User: The target is a bacterial DUF4258 domain-containing protein, or possibly one domain of it, and the binder is a nanobody.

Target sequence: MQYFFSEHVFRRMAERSFSPNTIKEVIQNGKTIKEYPDDTPYPSRLILGYDGNRPIHVVSAYDQDDDMEYIITVYEPDTQLWTSDFTKRRN

Starting nanobody: EVQLLESGGGEVQPGGSLRLSCAASGFTVSDYTMSWYRQAPGKQREWVSIIFESGSIFYAESVKGRFTISRDNAKNTLYLQMSSLRAEDTAVYYCARHDYSGYGRAGLFKTYWGQGTLVTVKP

This is the structural model for those sequences.
């Protein structure tokens, strides 16, 4: 699995103290909470993982031809916007 | 036609230095996000360094402080200056061009790869 981090994601990592290894672990070992199989050019998904007790959401697109994960965005889910388990948006 | 040709690999002693080159044709290197990846025997290809169109530069933690990415628009060439080389840096090194819009899930995502150049750090 190869990874591409956009400039936006690198800036987010610096601002919010996310490491590239943490993002890779979320992709490899996290819980897929939403899938977008019809996204173009590649299917994408929203993945929940943790850095210690810190919840992390990763949005990525997977290019099966090159075995490449394109990291679209990374953020810590807002408890006002997400349920307490961080798997669903609040109404 | 997009083409990427790596050179500059070879054998080197631990603590030594090498400069890798990636000659590009069919596009201008400064107009695209460019990167170096490497693949050690029996391992997956991993990201090493990236330079964005903006000029922003980032490194993998394992190479930070030892490797320097740069580009020369007059020669249309991407470089990786490697120093303080270690046995774990032994790999085939690949140059890449990334087409990436950076927005939403409906963006442009395409990577073009060179053929690679072998770097061997002797034990």

Where do they meet?

Reply: The site spans target strands, a helix carrying Glu7, Phe10 and Arg11, and a loop from Asp39 to Tyr42. All structures and binding outcomes here are computed, not measured. Numbering is sequential along each chain rather than by an antibody scheme. Each candidate makes replacements in the parent sequence, the best nanobody so far.

User: I'm curious whether p.Phe52Lys is predicted to hold the target more firmly than the parent sequence does.

Reply: No, far less firmly in the prediction. Binder Phe52, in CDR2, rests against target Ser6, Glu7 and Phe10. The lysine candidate has no reliable pose, so its contacts are unknown, but a flexible, charged chain probably substitutes poorly for a flat ring. Phe52 stays.

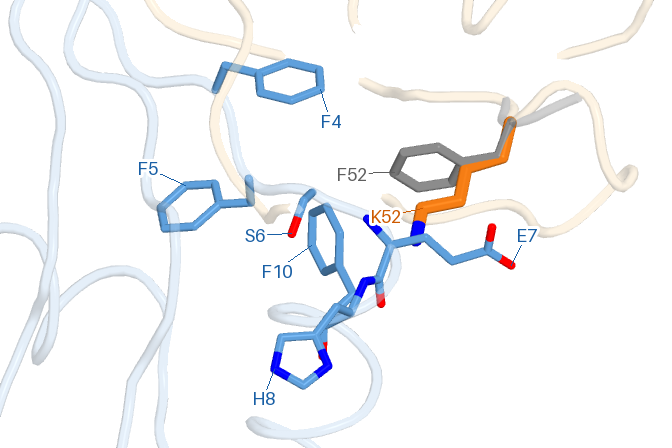
The p.Phe52Lys candidate is overlaid on the parent pose, with the old side chain gray, the new one orange, and target Phe4, Phe5, Ser6, Glu7, His8 and Phe10 blue. Throughout, dashed lines are the polar contacts of just the one model drawn; a bond that most other predictions lack is treated as absent in the text.

User: Is p.Ser54Tyr something I'd regret ordering, binding-wise?

Reply: Probably; predicted binding gets worse. Binder Ser54, in CDR2, hydrogen-bonds to target Glu7, whereas tyrosine finds no lasting partner. Losing that bond plausibly explains the drop, and the parent sequence stands.

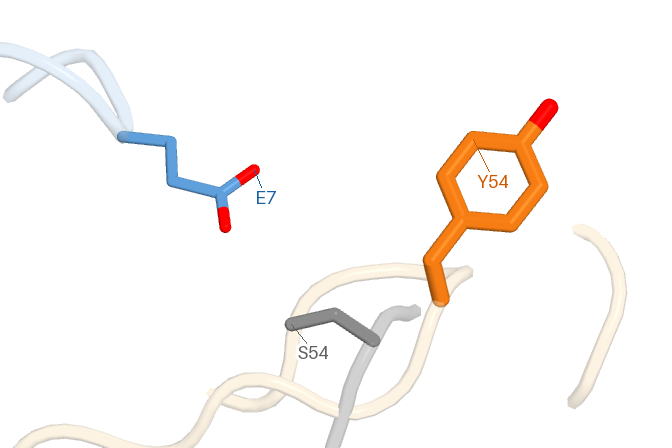
The p.Ser54Tyr replacement is shown beside target Glu7.

User: Claim: the candidate with p.Phe52Ile and p.Phe58Met is predicted to bind about as well as the parent sequence. True or false?

Reply: False; it is predicted to bind far worse. Both original CDR2 rings touch target Phe10, and without them the nanobody cannot be placed with confidence. Hydrophobicity alone seems insufficient, though the two effects cannot be separated. Neither replacement is kept.

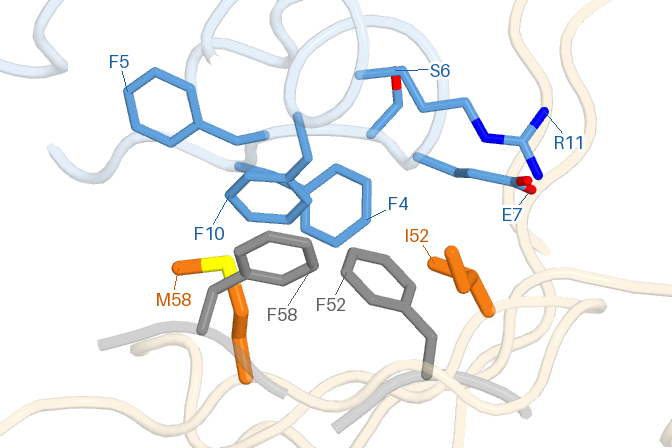
Replacements p.Phe52Ile and p.Phe58Met appear with target Ser6, Glu7, Phe10 and Arg11.

User: Quick question: does p.Phe58Tyr improve predicted binding?

Reply: No, predicted binding stays about the same. Tyrosine lies against target Phe10 as phenylalanine does, so the added hydroxyl appears tolerated. Elsewhere, binder Trp113 gains a hydrogen bond to target Asp66, while binder Phe109 loses its backbone hydrogen bond to target Tyr42. Phe58 remains.

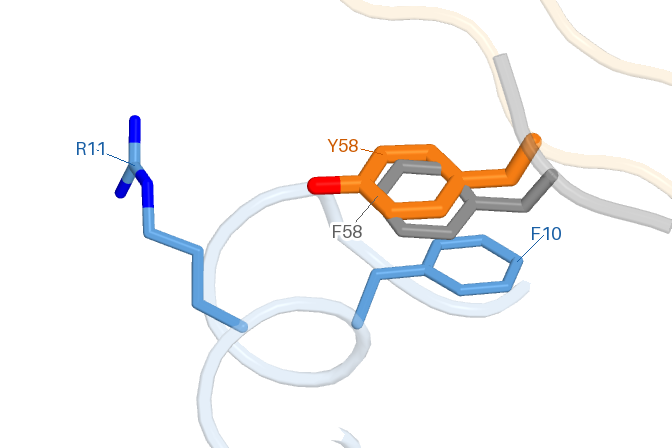
The p.Phe58Tyr replacement is drawn with target Phe10 and Arg11.

User: Would p.Ser54Arg with p.Phe109Leu be considered affinity-maturing?

Reply: Yes, the pair raises predicted affinity and enters the parent sequence. Binder Arg54 gives up serine's bond to target Glu7. In CDR3, Leu109 keeps phenylalanine's contacts with target Pro41, Tyr42 and Tyr70, including the backbone bond, but no longer reaches Ile72. Binder Trp113 gains a hydrogen bond to target Asp66, and binder Arg105 leaves target Val59. These contacts do not clearly explain the gain, and this candidate alone cannot assign credit.

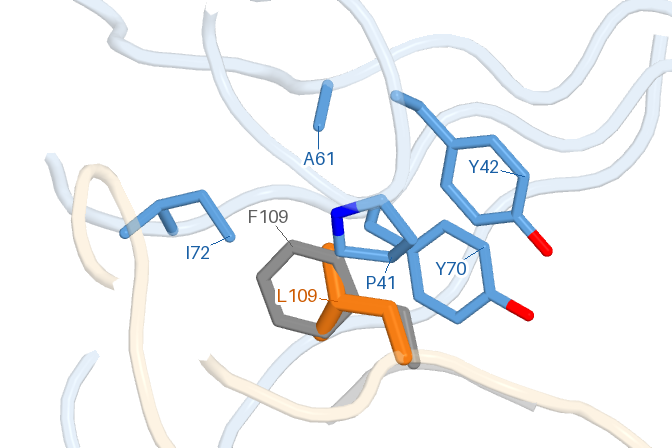
The p.Phe109Leu replacement sits among target Pro41, Tyr42, Ala61, Tyr70 and Ile72.

User: Would swapping the parent sequence for the p.Gly104Ser candidate improve our hit?

Reply: No, it is a predicted setback. Binder Gly104, in CDR3, has no stable target contact; serine only grazes target Ile72, while binder Arg105 regains target Val59. The contacts leave the loss unexplained, although glycine may permit a loop shape that serine resists. Gly104 stays.

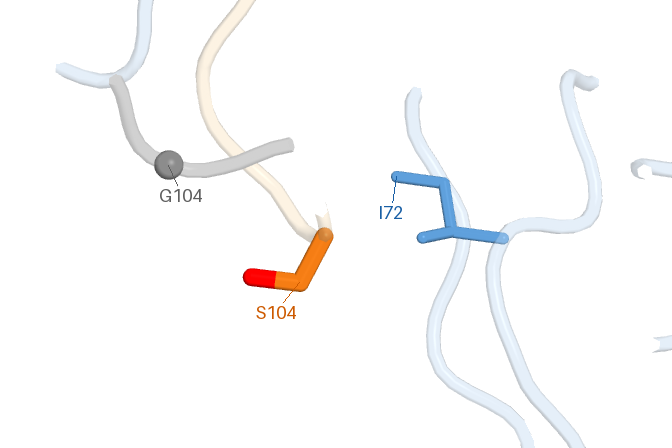
The p.Gly104Ser replacement appears near target Ile72, with the old binder overlaid on the new pose.

User: I wonder whether p.Leu109Ile gives a firmer modelled grip than the parent sequence.

Reply: No, the modelled grip is far weaker. Binder Leu109 meets target Pro41, Tyr42 and Tyr70, whereas isoleucine meets Phe4 and Tyr70 and loses the backbone bond to Tyr42. Binder Thr111 also loses its backbone bond to target Tyr70, and binder Trp113 leaves target Gln2. Isoleucine branches closer to the backbone, which may unsettle this whole stretch. Leucine is retained.

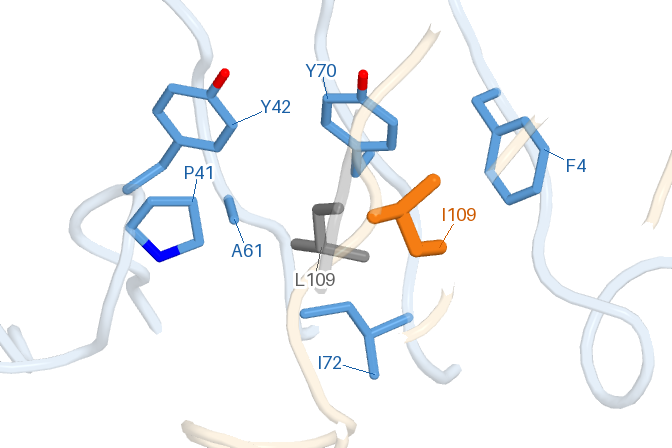
The p.Leu109Ile replacement is shown with target Phe4, Pro41, Tyr42 and Tyr70.

User: Would I regret ordering p.Ile50Trp?

Reply: Probably; binding is expected to worsen. Binder Ile50, in CDR2, contacts target Phe4 and Phe10. Tryptophan keeps these and adds Phe5, and binder Thr33 now reaches target Phe4, but binder Ser56 loses its hydrogen bond to target Arg11. The bulky ring may displace its neighbours, so extra contact need not mean a better fit. Ile50 stays.

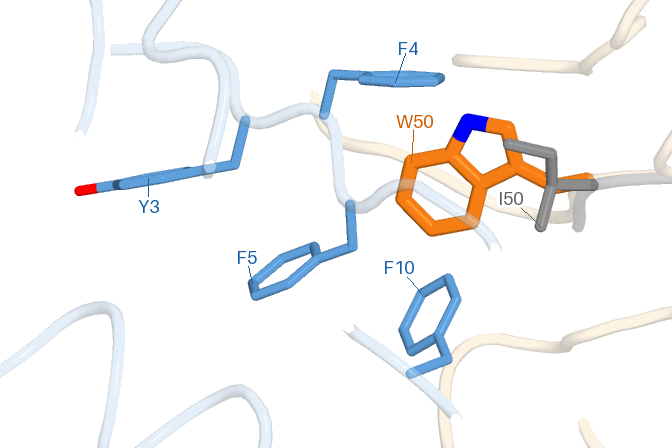
The p.Ile50Trp replacement appears beside target Tyr3, Phe4, Phe5 and Phe10.

User: Claim: p.Phe52Asp with p.Tyr100Leu leaves predicted binding about equal. True or false?

Reply: False; predicted binding is far worse, and no dependable pose emerges. In the parent sequence, Phe52 covers target Ser6, Glu7 and Phe10, while CDR3's Tyr100 covers target Phe4 and Ser6. Both rings are removed, and aspartate might repel target Glu7, but neither replacement is isolated. Both are dropped.

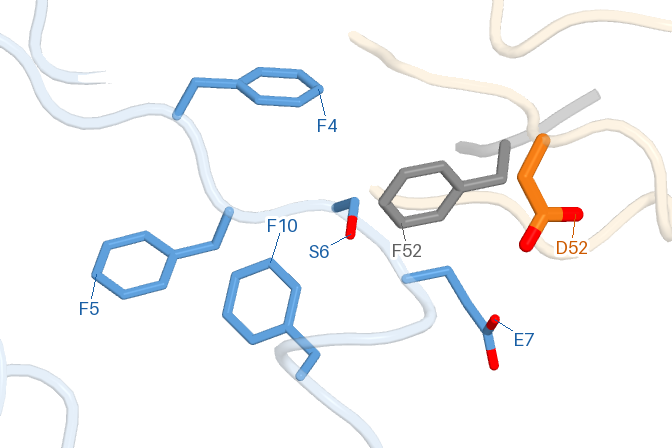
The p.Phe52Asp replacement is drawn with target Phe4, Phe5, Ser6, Glu7 and Phe10.

User: Quick question: is p.Leu109Tyr expected to make the nanobody bind better?

Reply: No, it is expected to bind worse. Tyrosine keeps leucine's contacts with target Pro41, Tyr42 and Tyr70, along with the backbone bond, and also reaches Ile72. No lost contact explains the drop; perhaps a larger ring with a polar tip fits this pocket less comfortably. Binder Leu109 stays.

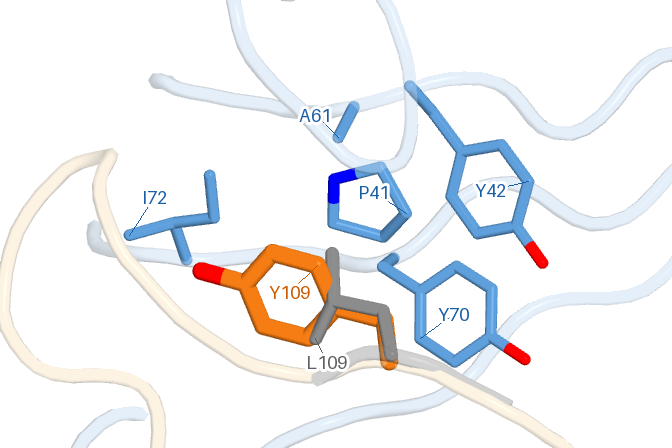
The p.Leu109Tyr replacement is shown among target Pro41, Tyr42, Ala61, Tyr70 and Ile72.

User: Would p.Gly107Arg count as an affinity-maturing change?

Reply: Yes, predicted affinity rises. Binder Gly107, in CDR3, only brushes target Thr40 and Pro41. Arginine forms a salt bridge with target Asp39, a backbone-to-backbone hydrogen bond with Thr40 and a hydrogen bond to Ser44, and leans on Ile72. Binder Arg105 also gains a backbone bond with target Thr40, although binder Leu109 loses its own with target Tyr42. A long, positive side chain seems to suit this acidic spot, and Arg107 joins the parent sequence.

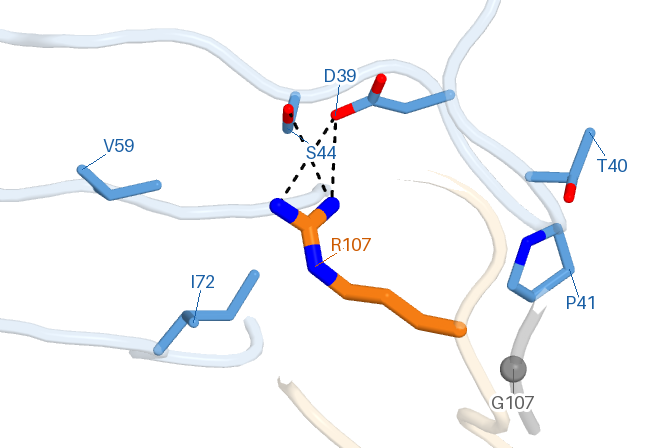
The p.Gly107Arg replacement appears with target Asp39, Thr40, Pro41, Ser44 and Ile72.

User: Would trading the parent sequence for the p.Phe52Val candidate improve our hit?

Reply: No, it is a large predicted setback. Binder Phe52 spans target Ser6, Glu7 and Phe10, and with valine the position of the nanobody becomes uncertain. Valine is hydrophobic but probably too short to cover that surface. Lysine, isoleucine and aspartate also appear here only in far poorer candidates, which suggests that the ring itself matters. Phe52 is kept.

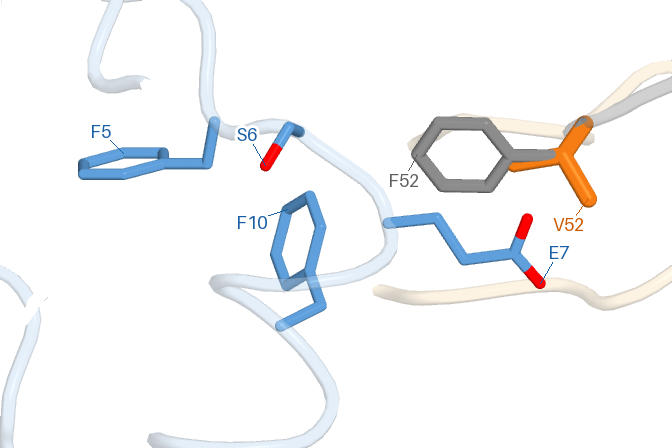
The p.Phe52Val candidate is overlaid on the parent pose beside target Phe5, Ser6, Glu7 and Phe10.

User: I'm curious whether p.Arg107Tyr leaves the target more firmly bound in the prediction.

Reply: No, the computed hold is far less firm. Tyrosine preserves the backbone bond with target Thr40 and the contact with Ile72, but loses the salt bridge to Asp39 and the hydrogen bond to Ser44. Binder Arg105 also loses its backbone bond with target Thr40. Bulk apparently cannot stand in for positive charge, so Arg107 remains.

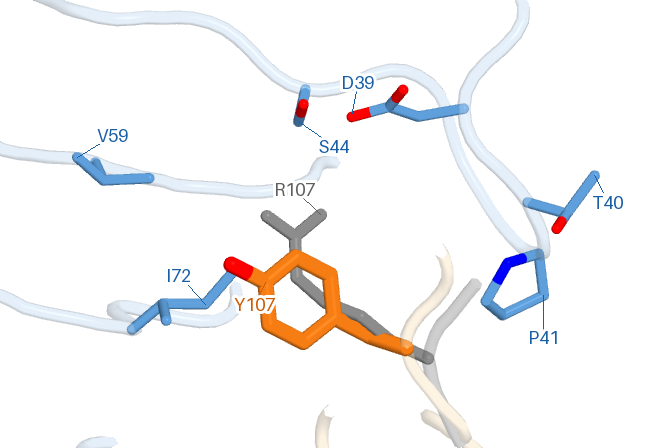
The p.Arg107Tyr replacement is drawn with target Asp39, Thr40, Ser44 and Ile72.

User: Is p.Arg54Ser an order I'd regret, as far as binding goes?

Reply: No, it improves predicted binding. Binder Arg54 has no consistent partner on the target, while serine, the starting residue, restores the hydrogen bond to target Glu7. A short polar side chain seems better placed for that glutamate than arginine, despite arginine's opposite charge. This also suggests that p.Phe109Leu supplies the gain in the earlier pair. Ser54 returns to the parent sequence.

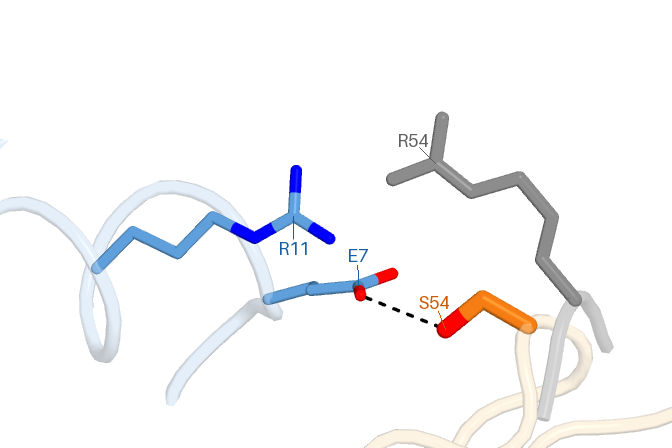
The p.Arg54Ser replacement is shown beside target Glu7 and Arg11.

User: Claim: the candidate with p.Ala106Pro and p.Arg107Ser matches the parent sequence in predicted binding. True or false?

Reply: False; it is predicted to bind far worse. Binder Ala106, in CDR3, skims target Thr40, whereas proline rests on Ile72. Binder Ser107 only grazes target Thr40 and Pro41, giving up arginine's salt bridge, backbone bond and Ile72 contact. Binder Arg105 loses its packing against target Asp39 and its backbone bond with Thr40, and target Met68 exchanges binder Thr111 for binder Tyr37. Losing the arginine is a plausible cause, but proline may also constrain the loop. Neither replacement is kept.

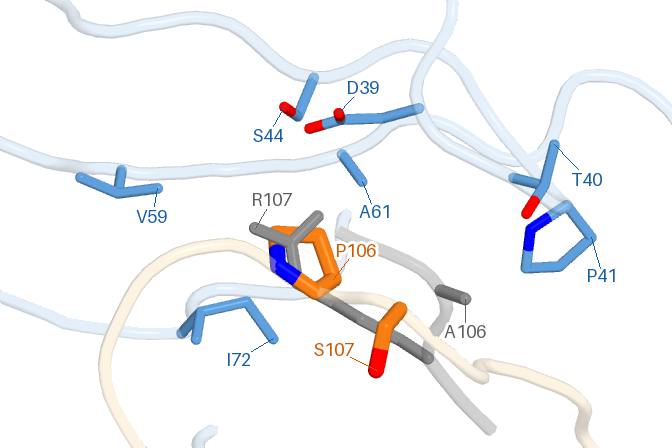
Replacements p.Ala106Pro and p.Arg107Ser appear with target Asp39, Thr40, Pro41 and Ile72.

User: Quick question: does p.Ala106Tyr raise modelled binding?

Reply: No, modelled binding falls. Like alanine, tyrosine makes only glancing contact with target Thr40, so its ring seems to add little. Binder Leu109 regains its backbone bond to target Tyr42, but binder Arg105 comes away from target Tyr36, which may reflect a less favorable loop shape. Ala106 stays.

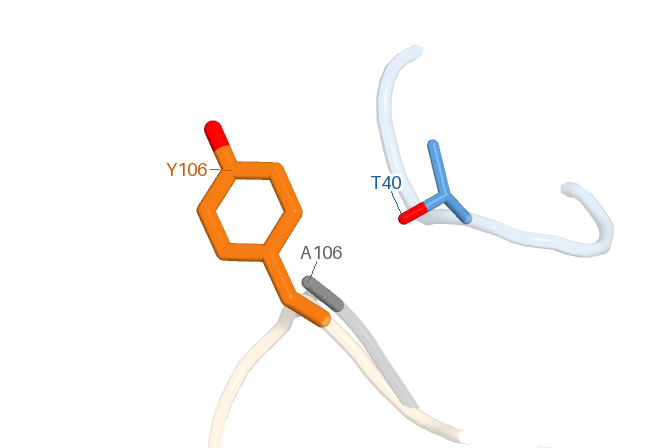
The p.Ala106Tyr replacement is drawn near target Thr40.

User: Would p.Arg107Gln with p.Leu109Gln be considered affinity-maturing?

Reply: No, the pair sharply erodes predicted affinity. Binder Gln107 merely brushes target Thr40 and Pro41, without arginine's hold on Asp39, Thr40 and Ile72. Binder Gln109 keeps target Tyr70 but loses Pro41 and Tyr42. Binder Arg105 trades its backbone bond with target Thr40 for contact with Val59, and target Met68 again passes from binder Thr111 to binder Tyr37. Lost charge and lost hydrophobic contact could both contribute, and the parent sequence stands.

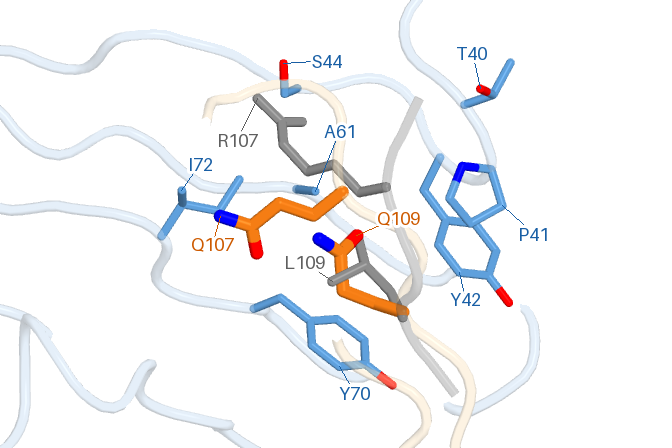
Replacements p.Arg107Gln and p.Leu109Gln appear with target Thr40, Pro41, Tyr42, Tyr70 and Ile72.

User: With Ser54 and Arg107 now in the parent sequence, would switching to p.Gly104Ser improve our hit?

Reply: No, it is again a predicted setback. Neither glycine nor serine keeps in touch with the target, so contacts offer no explanation. The same result in two backgrounds fits the idea that CDR3 benefits from glycine's backbone freedom here. Gly104 is retained.

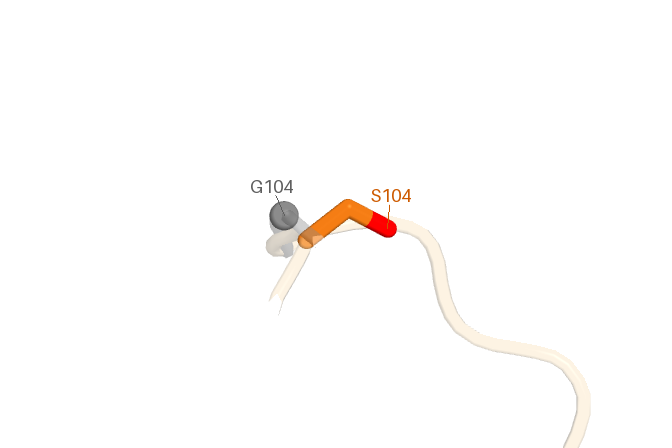
The p.Gly104Ser replacement is shown with no target residue close enough to draw.

User: Which candidate ranks best overall?

Reply: The one that differs from the start by p.Gly107Arg and p.Phe109Leu. It is predicted to bind far better than the starting nanobody, and its interface is modelled with confidence.

Best-ranked nanobody: EVQLLESGGGEVQPGGSLRLSCAASGFTVSDYTMSWYRQAPGKQREWVSIIFESGSIFYAESVKGRFTISRDNAKNTLYLQMSSLRAEDTAVYYCARHDYSGYGRARLLKTYWGQGTLVTVKP

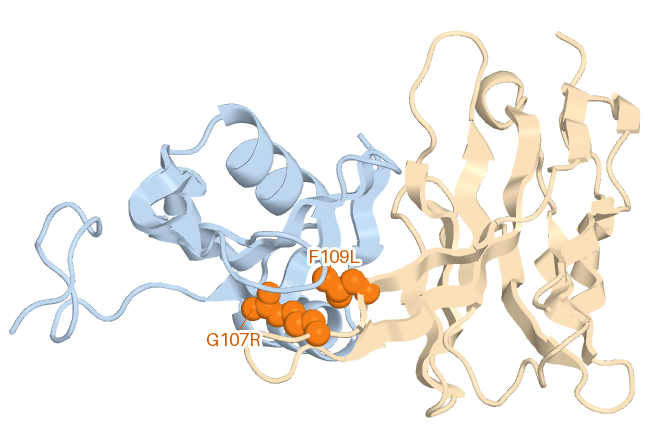
The whole complex is shown with the target pale blue, the nanobody pale orange, and the side chains from p.Gly107Arg and p.Phe109Leu as orange spheres.

User: What does this target want from a binder?

Reply: Around target Phe4, Ser6 and Phe10, the predictions favor a largely aromatic surface built from binder Trp47, Ile50, Phe52, Phe58, His98 and Tyr100. The ring at binder position 52 looks especially important, position 58 accepts phenylalanine or tyrosine, and position 50 does better with isoleucine than tryptophan. Beside them, binder Ser54 and Ser56 offer small hydrogen-bonding partners to target Glu7.

At the target loop, they favor binder Arg105 and Arg107 pairing with target Asp39 and bonding to the Thr40 backbone, with binder Leu109 against target Pro41, Tyr42 and Tyr70. Binder Tyr37, Gln44 and Arg45 hold the target's first residues, while binder Thr111 and Trp113 meet the target strand carrying Met68, though no candidate varies these five.

The predictions argue against removing the ring at binder position 52 or the charge at 107, adding bulk at 50, 54 or 106, putting isoleucine or tyrosine at 109, and exchanging Gly104 for serine.